# Changing an antibody Fv against ribonuclease H

The target is bacterial ribonuclease H: MDDSTITVYTDGACSGNPGPGGWGWAVAPDGEPHGSGGDDRTTNQRMELQAVLEALRALGVGSEAGHVEVVSDSTYVVNCFRDGWWKNWRRNGWKNSKKQPVANADIWEPLVDLVESGDVTFRWVKGHSGDPMNDRVDALAVAAVPAK

The starting Fv, with each chain numbered sequentially: VH: DVQLQESGPSLVKPSQTLSLTCSVTGDSIRGRYWSWIRKFPGNRLEYMGFVFRSSVKFYNPSLKSRISITRDTSKNQYYLDLNSVTTEDTATYYCANLARGYWGQGTLVTVSA VL: DIVLTQSPATLSVTPGNSVSLSCRASQSVQSELHWYQQKSHESPRLLIKYASTRESGIPSRFSGSGSGTDFTLSINSVETEDFGMYFCQQSILQPKTFGGGTKLEIK

Predicted structure:
């Protein structure tokens, strides 16, 4: 097994809300491996989450994988894990304070399960600030958006 | 200082499995991205796939399910298996790390009865 | 798959003259377009990465430009060692794909 840390950048893109969207991820510093995919009708928040989920699955988190650091420009993604929002959601059966399903719970549930099964940390990066890896995953996400 | 070297048979019969080895020196293959590319007669290049760690892989759909790429970190080697070859698989095969621009010398494999 | 179309297929040039090689992508690859040189019986040599960034050790007479779908490799004052095949390659989507090549030959 490899015991080195994997640093993976993720990003989502969406044309409209809702609208066609894409997600992308890439391993730093070389930008490889990487992955991307599209969705005909989605939201930016969903694509940000999907990018992380797909990256963690592809990198083998939850098996014998070592430490994975996820770098994202999405405060929606990063703050959930930083501030522990998912802990209340799990305790409450994935319901918000109005007893309605938590938005995007269908992606959040498998994502949280995967993060807990492995050794995953999160770091925020300012979007569009000249970080080459963040620029790379933005390009991957945009390229994956389906044509109208 | 990083060098890649392909090795394996130069002649394979139709329907057999083509098996190649890439030996890497000057760096560890652990935690890095490693690819196979082939060049057909007439200079057409085809990306075949990659391996990253033991479980992260991509295979070009053009090869359908005939391809397998594996590695052995104790030998610092990675491998290509291409099943059920035909004469259309005759090509020069390269191992490579495309992100870093490293290529092996290439090995010509001829598929002939 | 993203198709990369290179033109011309063959380019004949007298050493000392300048040339431009074209690569056109079937859809935007943004700046994820790379240029390789391959001489007879050699492996490909990376020249330009990400459309315009010269790889370490590549002479300054090589330069790349373009973004999106249209890309150009320029060679100022071609030298005899420059003759051979030139390929573009995109890395934005899997499978990665290569152009059909331009053969640069002596006039």
């Amino acid at each position: 097994m490899d015991d080195s840390t994997i640093t993976v950048y993720t990003d989502g893109a969406c044309s409209g809300n809702p609208g066609p969207g894409g997600w992308g991820w890439a391993v730093a510093p070389d930008g490889e491996p990487h992955g991307s995919g599209g969705d005909d009708r989605t939201t930016n928040q969903r694509m940000e989450l999907q990018a992380v989920l797909e990256a963690l699955r592809a990198l083998g988190v939850g098996s014998e994988a070592g430490h994975v650091e996820v770098v994202s420009d999405s405060t929606y993604v990063v703050n959930c894990f930083r501030d522990g929002w998912w802990k209340n959601w799990r305790r409450n059966g994935w319901k918000n304070s109005k007893k309605q399903p938590v938005a995007n719970a269908d992606i959040w549930e498998p994502l949280v399960d995967l993060v807990e099964s492995g050794d995953v940390t999160f770091r925020w990066v300012k979007g569009h600030s000249g970080d080459p890896m963040n620029d790379r995953v933005d390009a991957l996400a945009v390229a994956a958006v389906p044509a109208k | 200082d990083v060098q890649l070297q392909e090795s394996g048979p130069s002649l394979v019969k139709p329907s057999q499995t083509l098996s190649l080895t890439c030996s890497v020196t000057g760096d560890s293959i652990r935690g890095r991205y490693w690819s196979w590319i082939r060049k057909f007669p007439g200079n057409r290049l085809e990306y075949m796939g990659f391996v990253f760690r033991s479980s992260v892989k991509f295979y070009n759909p053009s090869l359908k399910s005939r391809i397998s790429i594996t590695r052995d970190t104790s030998k610092n080697q990675y491998y290509l298996d291409l099943n059920s070859v035909t004469t259309e698989d005759t090509a020069t095969y390269y191992c490579a790390n495309l992100a870093r621009g490293y290529w092996g010398q290439g090995t010509l494999v001829t598929v002939s009865a | 798959d993203i198709v990369l179309t290179q033109s011309p297929a063959t380019l004949s040039v007298t050493p000392g003259n300048s040339v431009s090689l074209s690569c056109r992508a079937s859809q935007s690859v943004q700046s994820e377009l790379h240029w390789y040189q391959q001489k007879s019986h050699e492996s490909p040599r990376l020249l330009i990465k990400y459309a315009s960034t010269r790889e370490s050790g590549i002479p300054s007479r090589f330069s790349g430009s373009g973004s999106g779908t249209d890309f150009t490799l320029s060679i100022n004052s071609v030298e005899t060692e420059d003759f051979g095949m030139y390929f573009c390659q995109q890395s934005i989507l899997q499978p990665k794909t290569f152009g059909g090549g331009t053969k640069l030959e002596i006039k």

All structures and effects on binding here come from computer prediction, not measurement.

## Mutant 1

VH R53 in CDR-H2 packs against target D2 and I6, while VL E32 in CDR-L1 forms a salt bridge with target R136. What happens with VH R53M and VL E32Q?

Prediction: Computed binding is essentially unchanged, and the baseline stays. Methionine still reaches target I6, but glutamine only grazes R136. New packing between that arginine and VL Y50 may offset the lost bridge.

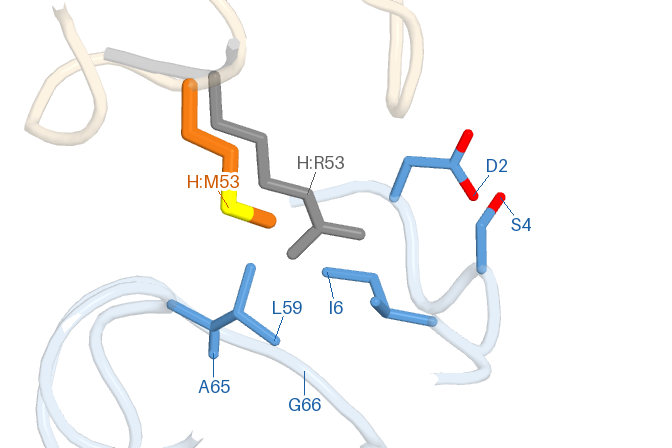
VH R53M near target D2, I6 and L59, with the old side chain gray, the new one orange and the target blue. Throughout, dashed lines are the polar contacts of just the one model drawn; the discussion ignores those that don't recur across predictions.

## Mutant 2

VL S91 in CDR-L3 makes a backbone hydrogen bond to target R136. How does S91Y fare?

Prediction: Computed binding goes down. Tyrosine packs against target E32, and the hydrogen bond disappears, suggesting that the ring's bulk shifts the loop.

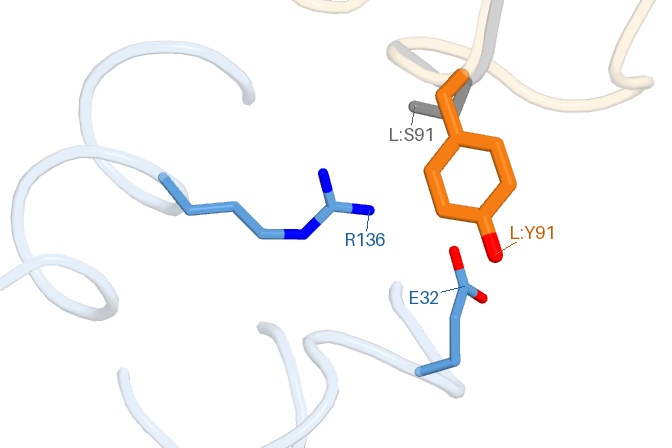
VL S91Y with target E32 and R136.

## Mutant 3

VH Y33 in CDR-H1 rests on target loop residues E32 and P33. What does Y33R do beside that glutamate?

Prediction: The change is predicted to be severely damaging. No reliable pose emerges, so the cause is uncertain, but a charged group may be a poor cover for proline.

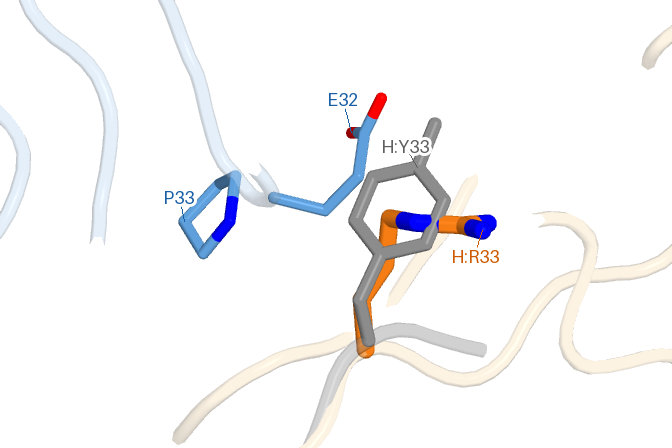
VH Y33R with target E32 and P33.

## Mutant 4

VH F52 covers target I6, P33 and L59, and VL K96 forms a salt bridge with target E32. What follows from VH F52M with VL K96S?

Prediction: Predicted binding is reduced. Methionine trades target L59 for V27, and serine makes no lasting contact. The missing bridge is a plausible cause, though either change could contribute.

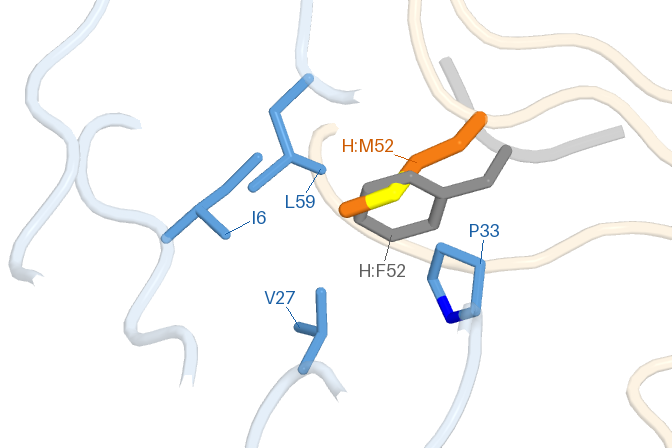
VH F52M with target I6, V27, P33 and L59.

## Mutant 5

VH S55 in CDR-H2 has no stable contact with the target. Does S55N matter?

Prediction: Computed binding goes up, and this mutant becomes the baseline. N55 makes a backbone hydrogen bond with target E64, while VH R53 gains hydrogen bonds to the backbone of target L59 and A65. Asparagine may favor a loop shape that fits this edge.

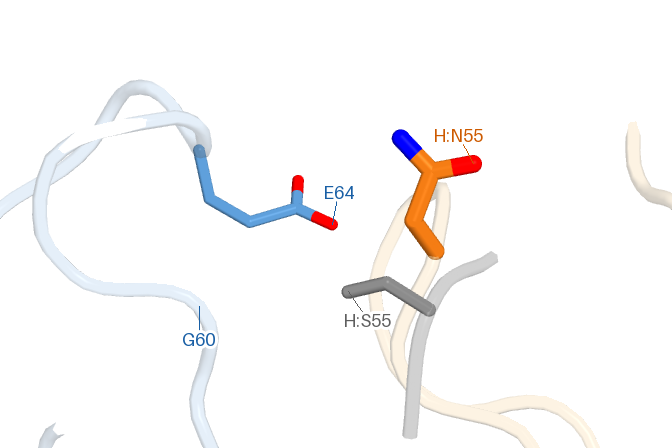
VH S55N with target G60 and E64.

## Mutant 6

VH Y33 still lies against target E32 and P33. What about Y33K?

Prediction: Computed binding falls sharply, with no dependable pose. As with arginine, a nearby acid seems insufficient to make a positive charge welcome.

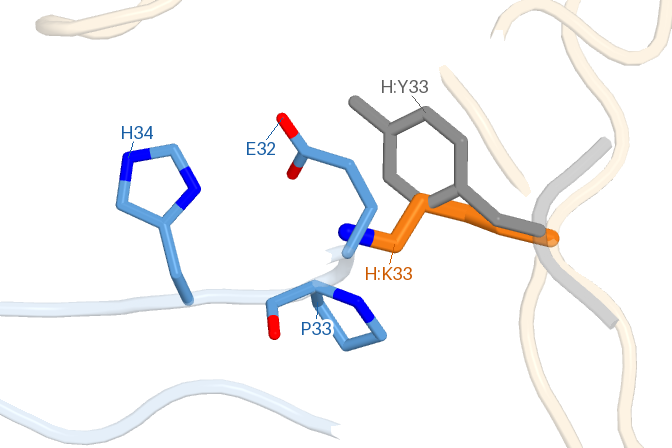
VH Y33K, overlaid on the baseline pose, with target E32, P33 and H34.

## Mutant 7

VH R53 now packs against target E64 and bonds to the backbone of L59 and A65. What is the effect of R53G?

Prediction: Predicted binding is reduced. Glycine loses these contacts, and VH N55 loses its bond to target E64. In this baseline, arginine probably helps hold the loop in place.

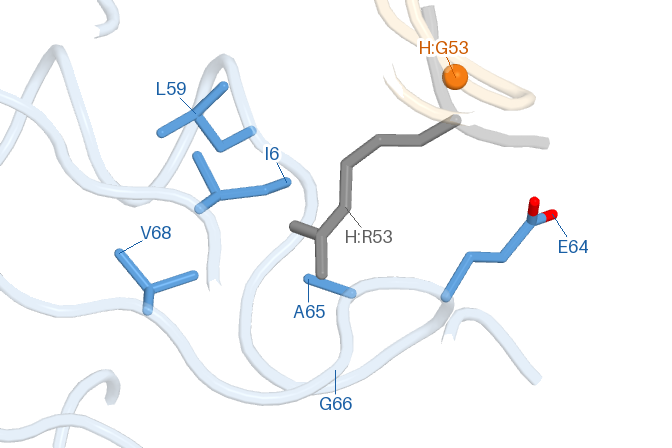
VH R53G with target L59, E64 and A65.

## Mutant 8

VH R32 in CDR-H1 forms a salt bridge with target D30, and VH R53 binds around target E64. Where do R32G and R53A lead together?

Prediction: The pair is predicted to be strongly damaging. Glycine barely reaches target D30, alanine has no stable contact, and the VH N55 hydrogen bond vanishes. Weakening two attachment points at once may be too much.

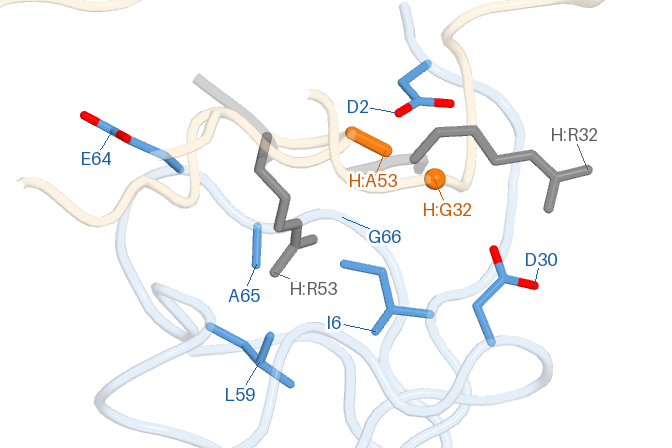
VH R32G and R53A with target D30, L59, E64 and A65.

## Mutant 9

VH R32 pairs with target D30, and VH Y33 packs on target E32 and P33. What comes of R32G with Y33M?

Prediction: Predicted binding is improved, so both changes join S55N in the baseline. Methionine preserves the packing, while glycine gives up the salt bridge. A flexible nonpolar chain may fit the proline well, but the contacts do not explain the gain, and neither change can be credited alone.

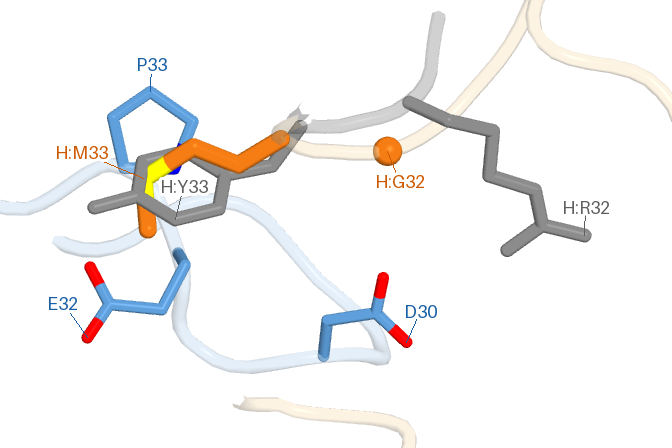
VH R32G and Y33M with target D30, E32 and P33.

## Mutant 10

VH M33 contacts target E32 and P33, whereas VH K57 in CDR-H2 has no regular partner. How do M33S and K57R compare?

Prediction: Computed binding drops. Serine keeps target E32 but loses P33, and arginine finds no partner either. Uncovering the proline is the likelier cause.

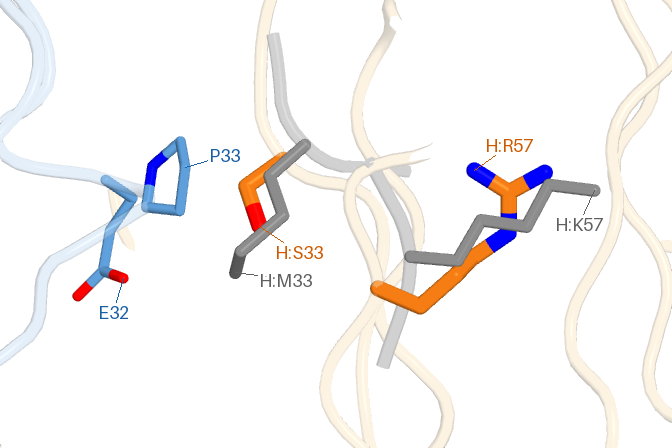
VH M33S and K57R, shown with target E32 and P33.

## Mutant 11

VH F50 packs on target P33, and VL Y50 in CDR-L2 both packs against and hydrogen-bonds to target R136. What happens with VH F50V and VL Y50Q?

Prediction: Predicted binding is greatly reduced, and the pose becomes unreliable. Flat rings suit both proline and arginine, so losing either ring could be responsible.

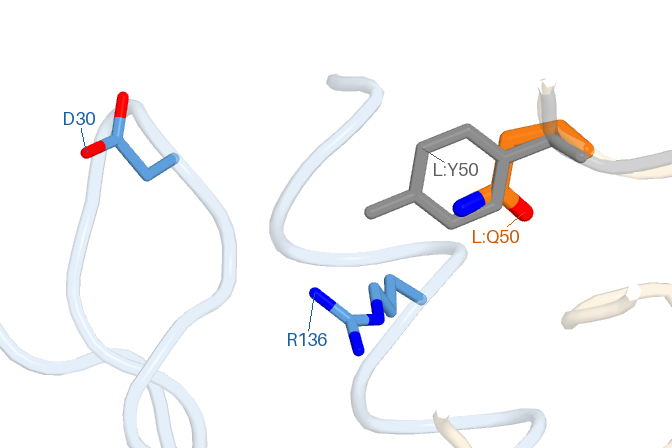
VL Y50Q, overlaid on the baseline pose, with target D30 and R136.

## Mutant 12

VH G32 skims target D30, which packs and forms a salt bridge with VH R100 in CDR-H3. What do G32D and R100K do?

Prediction: Computed binding goes down. Lysine keeps the bridge but not the packing, and the new aspartate sits close to target D30. Charge repulsion and looser packing may both contribute.

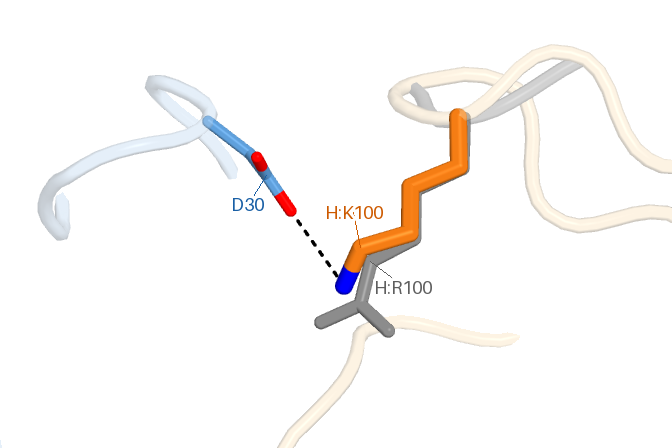
VH R100K with target D30.

## Mutant 13

In this baseline, VH R53 packs on target I6, and VL S91 makes a backbone hydrogen bond with target H34. How does VH R53Y with VL S91T fare?

Prediction: The combination is predicted to be very damaging. Tyrosine adds contacts with target S4 and T5, and threonine keeps its bond, but neighboring VL I92 loses its backbone bond to H34. Threonine's branch may distort CDR-L3, although the changes are not separated.

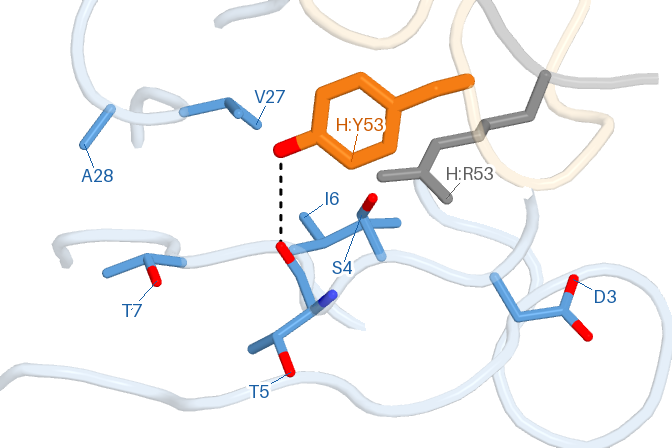
VH R53Y with target S4, T5 and I6.

## Mutant 14

VH F52 covers target I6, V27, P33 and L59, while VH R53 also touches I6. What if both become leucine, F52L and R53L?

Prediction: The pair is predicted to be tolerated, with no clear gain, so the baseline stands. VH L52 retains target I6 and P33, and VH L53 packs on S4 and I6. New hydrogen bonds elsewhere may offset lost contacts, including the salt bridge to target R136.

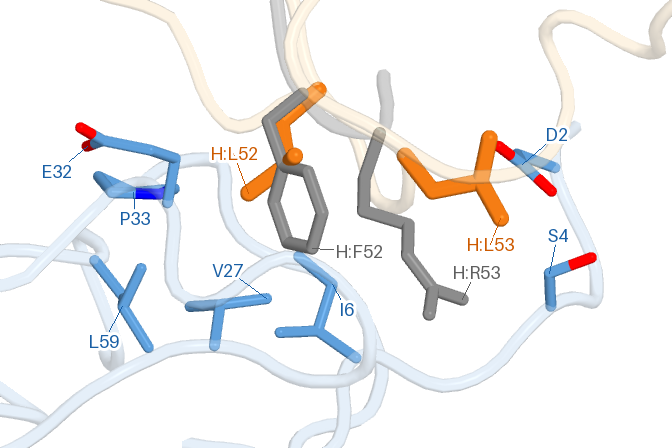
VH F52L and R53L, with the baseline overlaid on the new pose, near target S4, I6, P33 and L59.

## Mutant 15

VH R30 in CDR-H1 brushes target D2 and D3, and VL K96 pairs with target E32. What results from VH R30G and VL K96R?

Prediction: Predicted binding is reduced. Arginine preserves the salt bridge and glycine still grazes target D2, so the contacts offer little explanation.

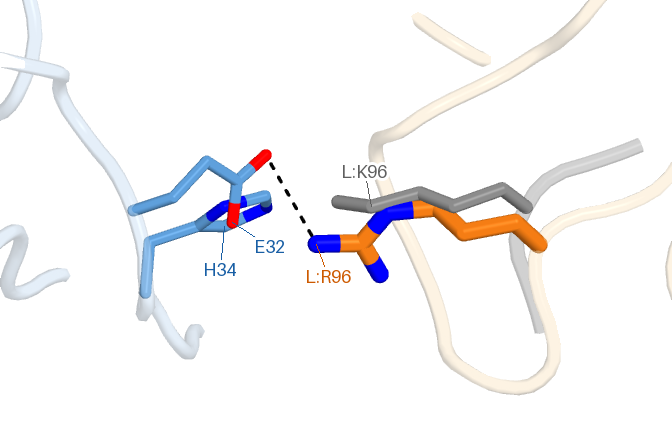
VL K96R with target E32 and H34.

## Mutant 16

VH A99 in CDR-H3 sits against target D30 and E32, and VL S91 bonds through its backbone to target H34. What about VH A99R with VL S91N?

Prediction: Computed binding goes down steeply. VH R99 forms a salt bridge with target D30, but VH R100 loses its own. Asparagine keeps the backbone bond and adds a hydrogen bond to target E32. The larger side chains may crowd this site.

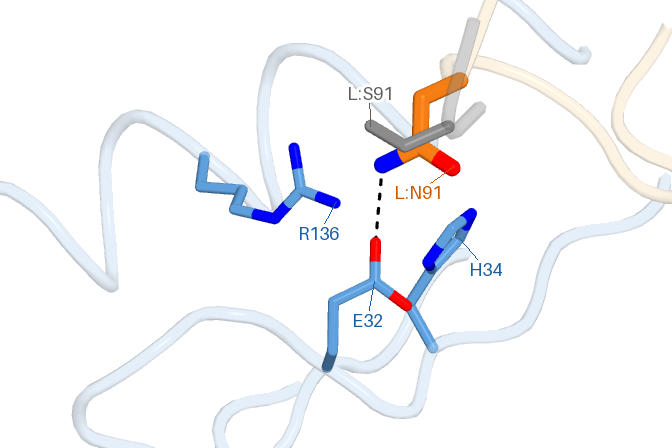
VL S91N with target E32, H34 and R136.

## Mutant 17

VH R53 packs against target I6. What does R53A do on its own?

Prediction: Predicted binding is about unchanged, and the baseline is kept. Alanine only brushes target D2. The same change is part of the damaging mutant 8, but arginine has since lost its backbone hydrogen bonds to the target, which may make it dispensable.

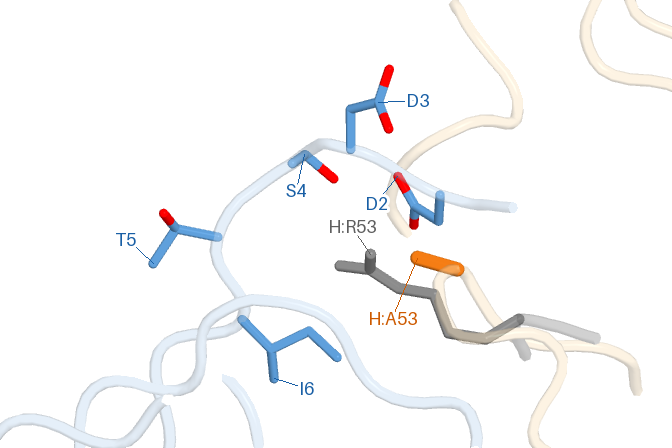
VH R53A with target D2, S4 and I6.

## What the predictions favor

The best design is mutant 9, carrying VH R32G, Y33M and S55N. Its modelled interface is confident, and its predicted binding is far better than at the start.

Its sequence is: VH: DVQLQESGPSLVKPSQTLSLTCSVTGDSIRGGMWSWIRKFPGNRLEYMGFVFRSNVKFYNPSLKSRISITRDTSKNQYYLDLNSVTTEDTATYYCANLARGYWGQGTLVTVSA VL: DIVLTQSPATLSVTPGNSVSLSCRASQSVQSELHWYQQKSHESPRLLIKYASTRESGIPSRFSGSGSGTDFTLSINSVETEDFGMYFCQQSILQPKTFGGGTKLEIK

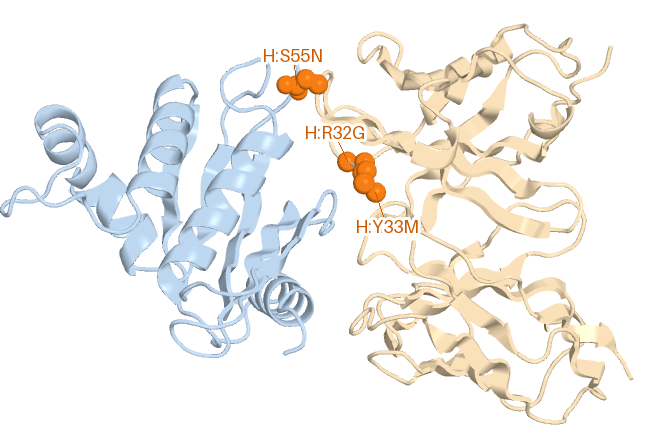
The final complex, with the target pale blue, the Fv pale orange and the changed side chains as orange spheres.

The predictions favor nonpolar cover for target P33 and nearby I6, V27 and L59, supplied by VH M33, F50, F52 and V56. Leucine is tolerated at VH 52 alongside R53L. At the edge, asparagine is preferred to serine at VH 55, beside target E64, while VH 53 can shrink to alanine in the final background.

Around this patch, the favored design matches charges: VH R100 with target D30, VL K96 with target E32, and VL E32, apparently the more expendable partner, with target R136. VL Y50 also holds that arginine, and the backbones of VL S91 and I92 bond to target H34.

The predictions argue against positive charge at VH 33 and anything larger than serine at VL 91. On the weaker evidence of paired changes, they also discourage an acid at VH 32, bulk at VH 99, and removing the rings from position 50 of both chains.